# Refining a minibinder against cytochrome c'

The target is cytochrome c' from Rhodopseudomonas palustris: QTDVIAQRKAILKQMGEATKPIAAMLKGEAKFDQAVVQKSLAAIADDSKKLPALFPADSKTGGDTAALPKIWEDKAKFDDLFAKLAAAATAAQGTIKDEASLKANIGGVLGNCKSCHDDFRAKKS

The starting design is a 75-residue minibinder: SEEEEEEIIKALLKGGPSRFADYFERKLREAPDLEEAERLMDRFEKRVKASGNRDAYLLFQIIMFQYWAEYWFAQ

In silico complex, binder last:
């Protein structure tokens, strides 16, 4: 039995962790591995599809989400950004086949997260 | 100081994208609060974009993704 706040924190942690093998490949610390990239992109896509349902209006208690009050002010936009992230991650599974295509295409996936961050990060008062 | 940090960032970008990325990631982890983390992100973004170093920009983007997903929302 897991409350919705714990669920979204776990999903978000998993999504961030899914990018670590890709970062290692971009740094040259690991060789390109298509199967690993595919697994990471699938995890990002799946996690992005799950997240909108984990931010219901009755879960905006401030302690755990003080940095995210704007989510519920514009929930439709928040949900749409994750739908775009999922679509981008899914599309990248079809385009990323080697190191060159990884470098050419992964930015389109990562840029969706930056847009969400820019639109929804809270200003401290 | 902001001027000292900008010179460090410029030097790291000349030294290679991995050194830039490691420094940025460490500074974000050490940031005491969201306000400082946001300030770092804005400053680093401006410098990496100005450098034209595409590999460094990709690493910047993935570190931002990780920070957003793991550290900020997990607050």
């Amino acid at each position: 039995q897991t409350d919705v706040i714990a669920q979204r924190k776990a999903i978000l942690k998993q999504m961030g962790e899914a990018t670590k093998p890709i970062a290692a490949m971009l740094k040259g610390e690991a060789k390109f591995d298509q199967a690993v990239v595919q697994k990471s992109l699938a995890a990002i896509a799946d996690d992005s599809k799950k997240l909108p349902a984990l931010f219901p209006a009755d879960s905006k208690t401030g302690g755990d989400t003080a940095a995210l009050p704007k989510i519920w002010e514009d929930k439709a936009k928040f949900d749409d950004l994750f739908a775009k992230l999922a679509a981008a991650a899914t599309a990248a599974q079809g385009t990323i086949k080697d190191e060159a295509s990884l470098k050419a295409n992964i930015g389109g996936v990562l840029g969706n997260c930056k847009s969400c961050h820019d639109d929804f990060r809270a200003k401290k008062s | 100081s902001e001027e000292e940090e900008e010179e460090i960032i410029k030097a790291l970008l000349k030294g290679g994208p991995s050194r830039f990325a490691d420094y940025f990631e460490r500074k974000l982890r050490e940031a005491p609060d969201l306000e400082e983390a946001e300030r770092l992100m804005d400053r680093f973004e401006k410098r990496v974009k100005a450098s034209g170093n595409r590999d460094a920009y990709l690493l910047f983007q993935i570190i931002m993704f990780q920070y957003w997903a793991e550290y900020w929302f997990a607050q």

The binder's fourth helix lays Ile62, Phe65, Trp68 and Trp72 along a largely hydrophobic stretch of the target. Around it, acidic binder residues form salt bridges with target Lys27, Lys103, Lys114 and Arg121.

Structures and outcomes here are computed, not measured: each effect reflects how a model rates the predicted interface. Each candidate is compared with its parent, the best design so far.

## Candidate 1

Aspartate in place of Glu38 and tyrosine in place of Trp68 are predicted to impair binding slightly. Tryptophan touches target Leu12, Phe82, Cys113, Cys116 and His117, whereas tyrosine keeps only His117. The shorter acid also loses its salt bridge to target Arg121.

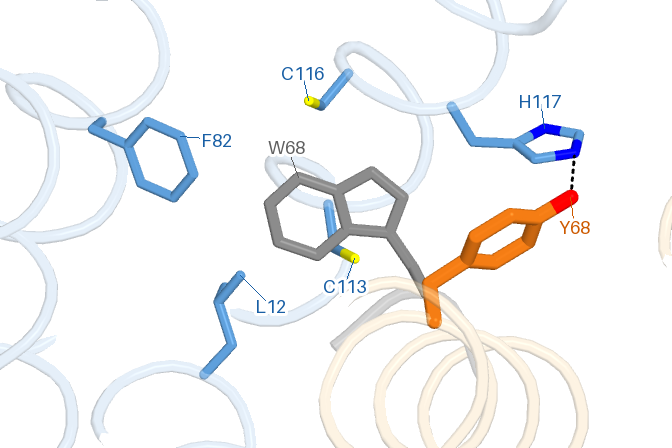
Tyrosine (orange) in place of Trp68 (gray), with target Leu12, Phe82 and His117 among the blue residues. In every panel, a dashed line is a polar contact in that particular model; the text follows the consensus of the predictions, so the two can differ.

## Candidate 2

With tyrosine in place of Leu34, valine in place of Phe65, threonine in place of Trp68 and glutamine in place of Glu70, the design comes out behind in the prediction. The pose shifts, and positions 65 and 68 lose target Met15, Ile44, Phe82 and Leu85. Removing both rings probably outweighs the tyrosine's new hydrogen bonds.

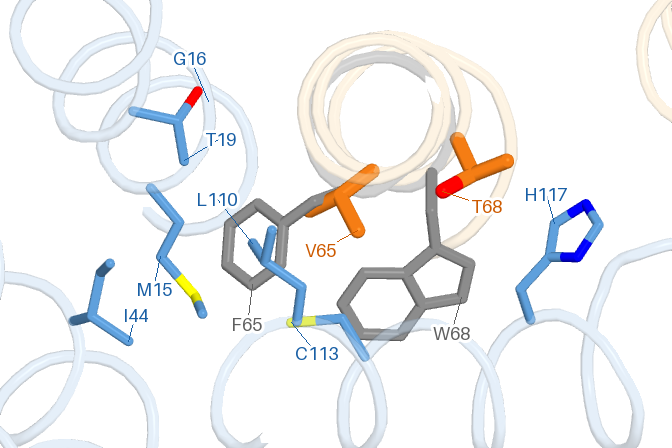
Valine in place of Phe65 and threonine in place of Trp68, near target Leu110, Cys113 and His117.

## Candidate 3

Alanine in place of Glu35, glutamate in place of Gln61 and phenylalanine in place of Tyr67 leave predicted binding about level. Glutamate rests against target Leu110 as the similarly sized glutamine does, and the other positions hardly meet the target.

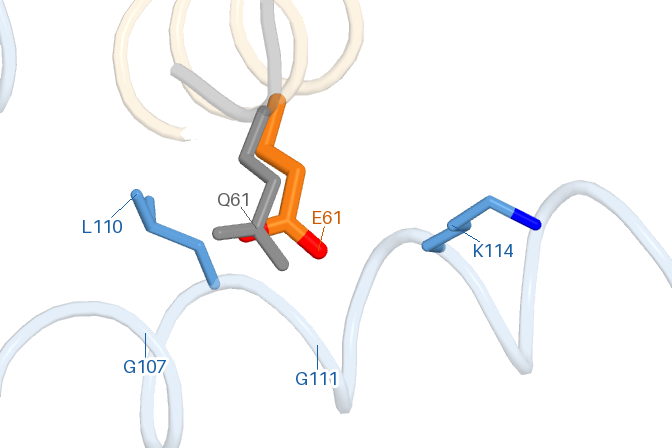
Glutamate in place of Gln61, near target Leu110 and Lys114.

## Candidate 4

Leucine in place of Trp68 and valine in place of Trp72 make little difference to the calculation. Both remain hydrophobic, with leucine retaining target Cys113 and His117, and valine target Leu68. This parent apparently can spare the large rings.

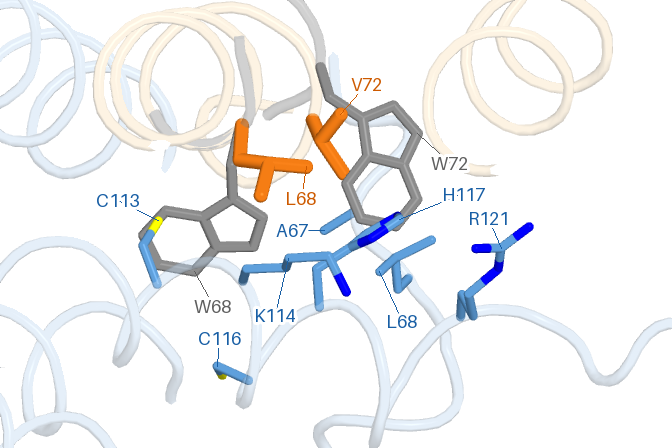
Leucine in place of Trp68 and valine in place of Trp72, near target Leu68, Cys113 and His117.

## Candidate 5

Tryptophan in place of Ala21, aspartate in place of Glu25 and valine in place of Leu58 come out roughly even in the prediction. Tryptophan gains contact with target Ala23 and Lys27, perhaps offsetting valine's retreat from target Leu26 and Lys103.

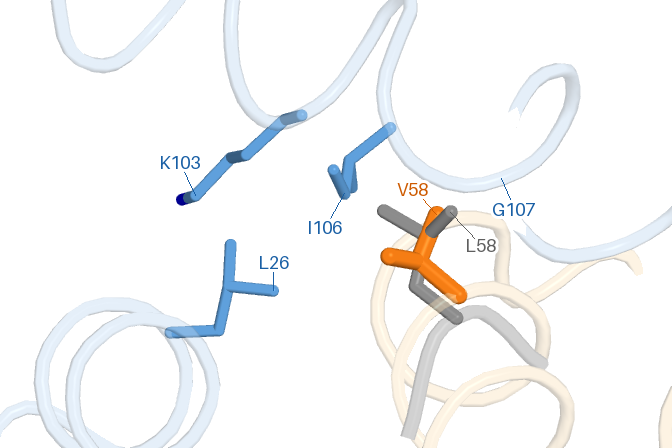
Valine in place of Leu58, near target Leu26 and Lys103.

## Candidate 6

Arginine in place of Gln66, methionine in place of Ala69 and valine in place of Trp72 are predicted to improve binding. Methionine reaches target Leu12, Met15 and Phe82, a hydrophobic patch that alanine leaves largely uncovered. Arginine trades a hydrogen bond with target Thr19 for contact with target Gly16 and Lys20, while valine sheds contacts. Filling the patch is a plausible cause, though not isolated. This becomes the parent.

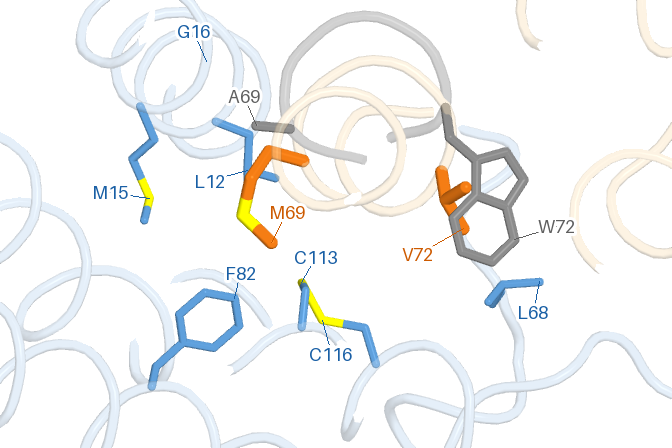
Valine in place of Trp72 and methionine in place of Ala69, near target Leu12, Met15, Leu68 and Phe82.

## Candidate 7

Given arginine in place of the binder's Lys27, alanine in place of Glu35 and aspartate in place of Glu38, the design is about as likely to bind, by the model. Aspartate preserves the salt bridge to target Arg121, and the other two are peripheral.

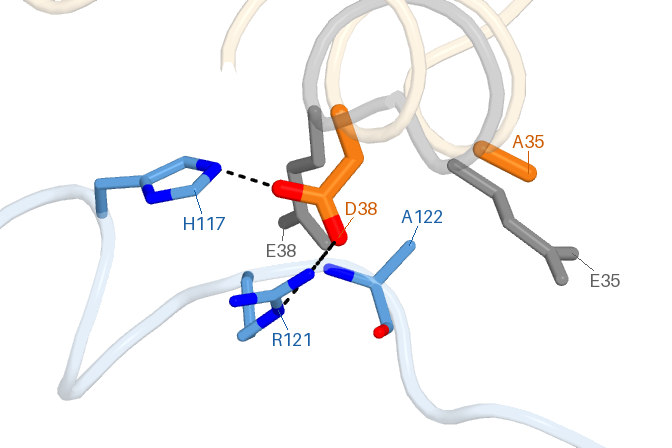
Aspartate in place of Glu38 and alanine in place of Glu35, near target His117, Arg121 and Ala122.

## Candidate 8

Aspartate in place of Glu38, isoleucine in place of Met41, arginine in place of Met64 and alanine in place of Trp68 scarcely move the prediction. Of tryptophan's partners, alanine keeps only target Cys116. Isoleucine and arginine both settle against target His117, which may compensate.

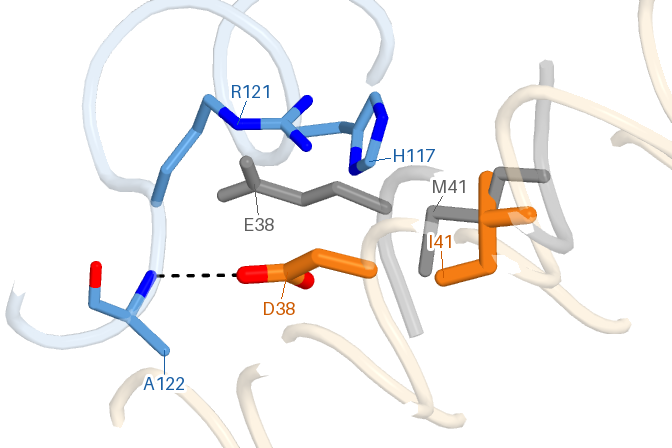
Aspartate in place of Glu38 and isoleucine in place of Met41, near target His117 and Ala122.

## Candidate 9

Glutamate in place of Ala11, aspartate in place of Glu38, and alanines in place of Arg19 and Ile62 are about neutral in the calculation. Positions 11 and 19 lie outside the interface. Position 62 loosens its contact with target Thr19, Ala23 and Leu110, suggesting its bulk is dispensable.

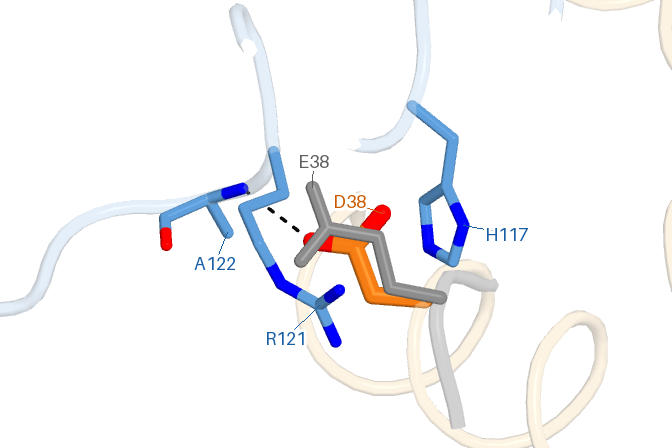
Aspartate in place of Glu38, near target His117, Arg121 and Ala122.

## Candidate 10

Alanines in place of Glu7 and Ile62, isoleucine in place of Met41 and arginine in place of Met64 are favored by the calculation. Where the methionines only graze the target, isoleucine meets its His117 and arginine lies against its Lys114. These contacts may explain the gain, although candidate 8 carries the same pair, without Trp68, and stays level. All four substitutions enter the parent.

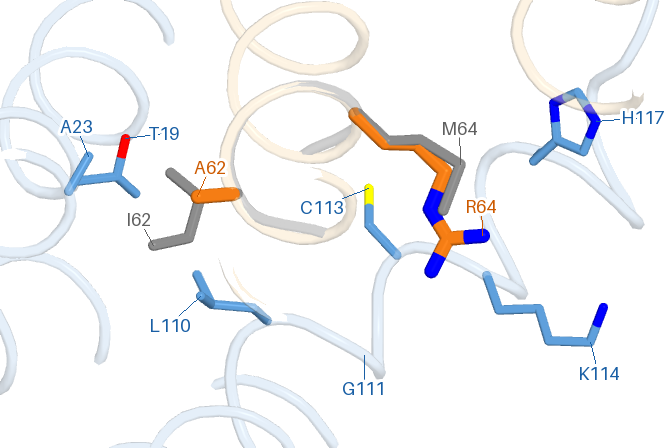
Alanine in place of Ile62 and arginine in place of Met64, near target Leu110 and Lys114.

## Candidate 11

Isoleucine in place of Ala21, tyrosine in place of Glu38, and glutamates in place of Asp22 and Arg66 leave predicted binding essentially unchanged. Position 66 gains a salt bridge with target Lys20, but positions 22 and 38 lose theirs with target Lys27 and Arg121. The effects may cancel.

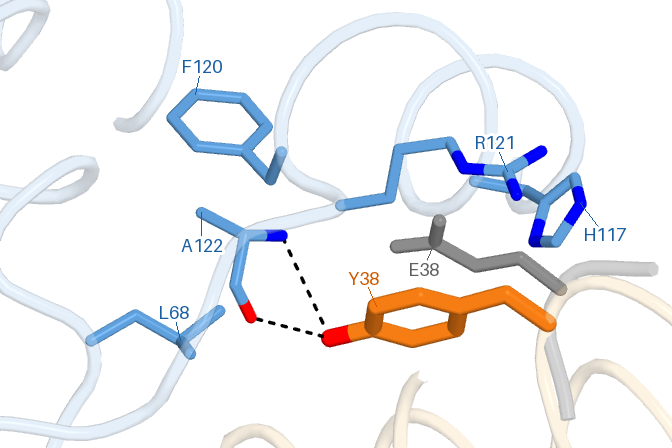
Tyrosine in place of Glu38, near target His117, Arg121 and Ala122.

## Candidate 12

Methionine in place of Phe65 and glycine in place of Phe73 are predicted to boost binding slightly. Flexible methionine keeps most of the ring's partners, exchanging target Met15 for Ile44. Glycine gives up extensive packing, including target Phe78, Phe82 and Phe120, so the contacts do not readily explain the gain. Both substitutions carry forward.

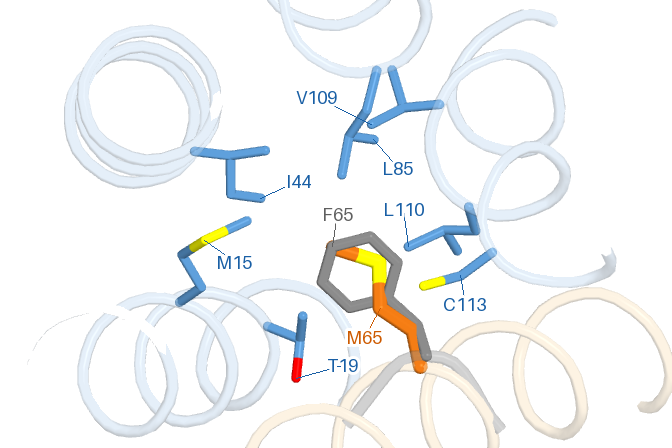
Methionine in place of Phe65, near target Met15, Ile44 and Leu85.

## Candidate 13

With glutamine in place of Arg64 and leucine in place of Trp68, the design is far less likely to bind, by the model. Leucine loses tryptophan's packing against target Phe82, Cys116 and Phe120, and its side chain cannot hydrogen-bond to their backbone. Glutamine withdraws from target Lys114. Since candidate 4 tolerates this leucine, tryptophan may matter more once binder Phe73 is gone, or losing arginine may add to the cost.

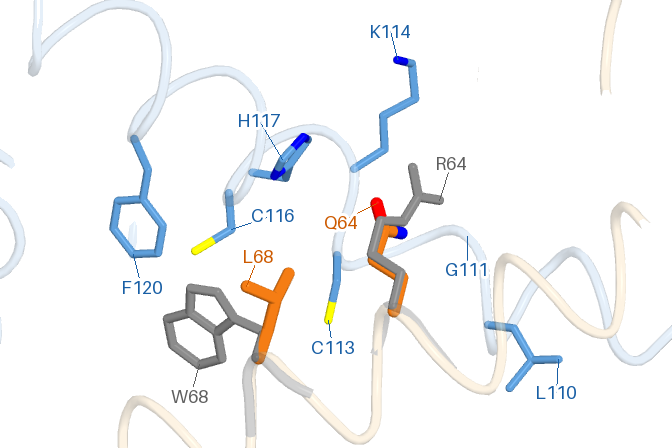
Leucine in place of Trp68 and glutamine in place of Arg64, near target Lys114, Cys116 and Phe120.

## Candidate 14

Arginine in place of the binder's Lys27, aspartate in place of Glu38 and phenylalanine in place of Met65 are predicted to diminish binding. The first two are tolerated in candidate 7, which casts suspicion on phenylalanine. It retains all of methionine's partners, however, so the cause is unclear.

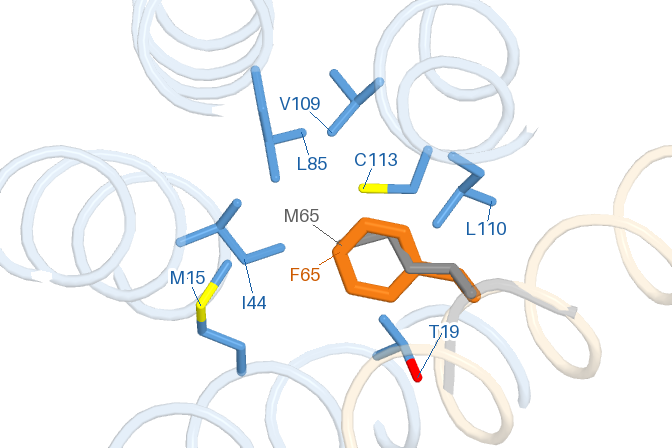
Phenylalanine in place of Met65, near target Met15, Ile44 and Leu85.

## Candidate 15

Aspartate in place of Glu25, glutamate in place of Asp42, tryptophan in place of Leu59 and arginine in place of Glu70 are strongly disfavored by the calculation. The model cannot place this binder reliably, so its contacts are unknown. Tryptophan might crowd leucine's site against target Ala23, Leu26 and Lys27, but any of the four could contribute.

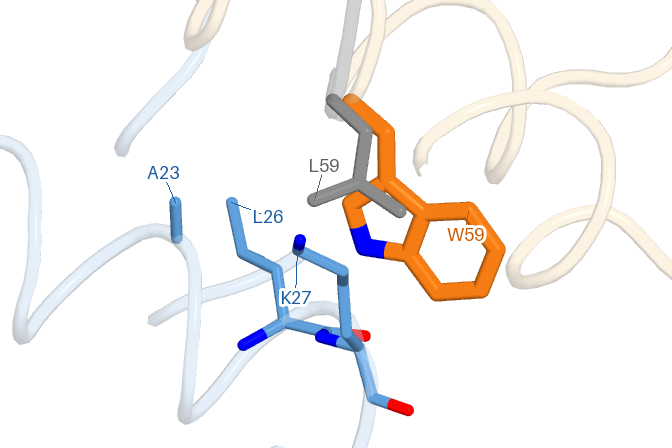
Tryptophan in place of Leu59, with target Ala23, Leu26 and Lys27.

## Candidate 16

Glutamine in place of Met69, phenylalanine in place of Val72, lysine in place of Ala74 and tryptophan in place of Gln75 come out far behind in the prediction. Glutamine brings a polar amide to the hydrophobic patch and loses target Phe82, while position 74 leaves target Leu12 and Lys13. These costs may outweigh tryptophan's new packing against target Phe55, Ile71 and Phe78.

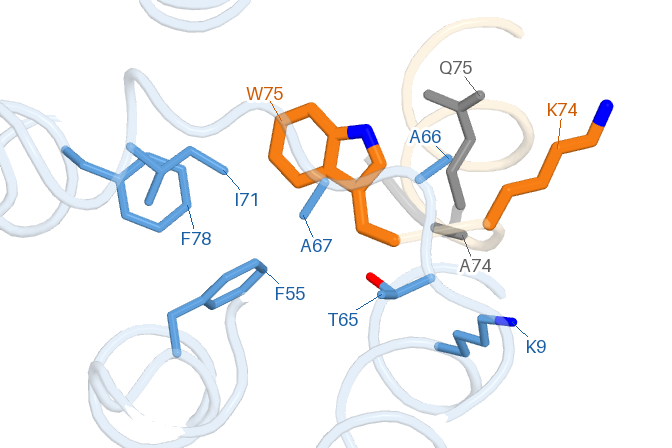
Tryptophan in place of Gln75 and lysine in place of Ala74, near target Phe55, Ala66 and Phe78.

## Candidate 17

Methionine in place of Val72 and histidine in place of Gly73 are predicted to impair binding. Both reach target Leu12, but binder Trp68 loses its contact with target Phe82 and its hydrogen bond to the backbone of target Cys116. Added bulk here may displace the tryptophan.

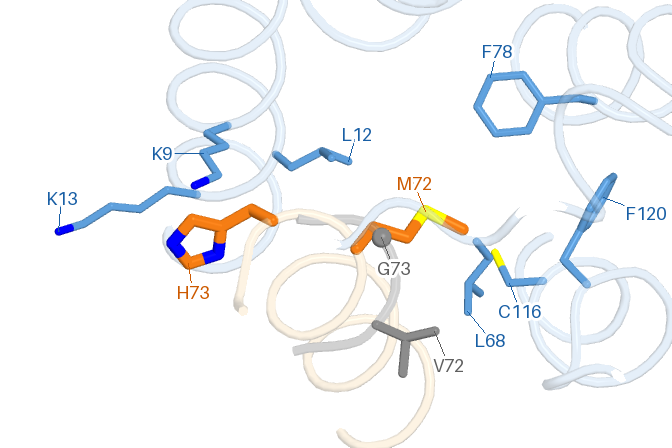
Methionine in place of Val72 and histidine in place of Gly73, near target Lys9, Leu12 and Lys13.

## What this target wants from a binder

The best design is candidate 12, which inherits the substitutions of candidates 6 and 10 and comes out far ahead of the start, with a confidently predicted interface: SEEEEEAIIKALLKGGPSRFADYFERKLREAPDLEEAERLIDRFEKRVKASGNRDAYLLFQAIRMRYWMEYVGAQ

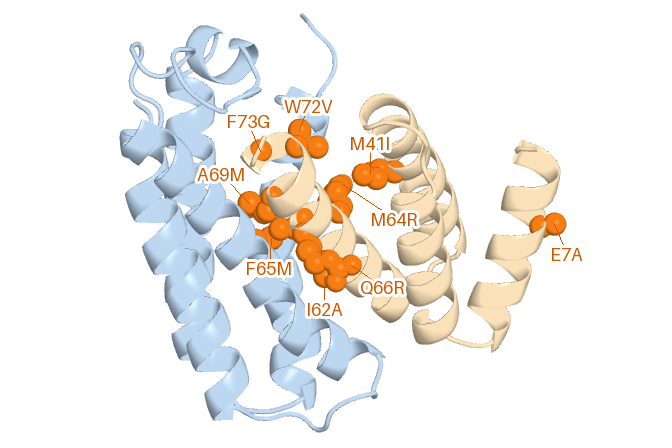
The final complex, with the target pale blue, the binder pale orange and side chains that differ from the start as orange spheres.

The predictions favor a hydrophobic core on the binder's fourth helix: Met65 against target Ile44, Leu85 and Leu110; Trp68 against target Phe82, Cys116 and Phe120; and Met69 against target Leu12 and Met15. Small residues suit positions 62, 72 and 73, while binder Ile41 and Arg64 cover target His117. Around this core, acids at binder positions 22, 25, 38, 42, 45 and 55 pair with the target's lysines and Arg121.

The calculation disfavors designs that shrink positions 65 and 68 together, replace Arg64 and Trp68 together with smaller residues, or enlarge positions 72 and 73. A polar residue at 69 and tryptophan at 59 also warrant caution. Because every candidate combines substitutions, each preference for a single position remains an inference.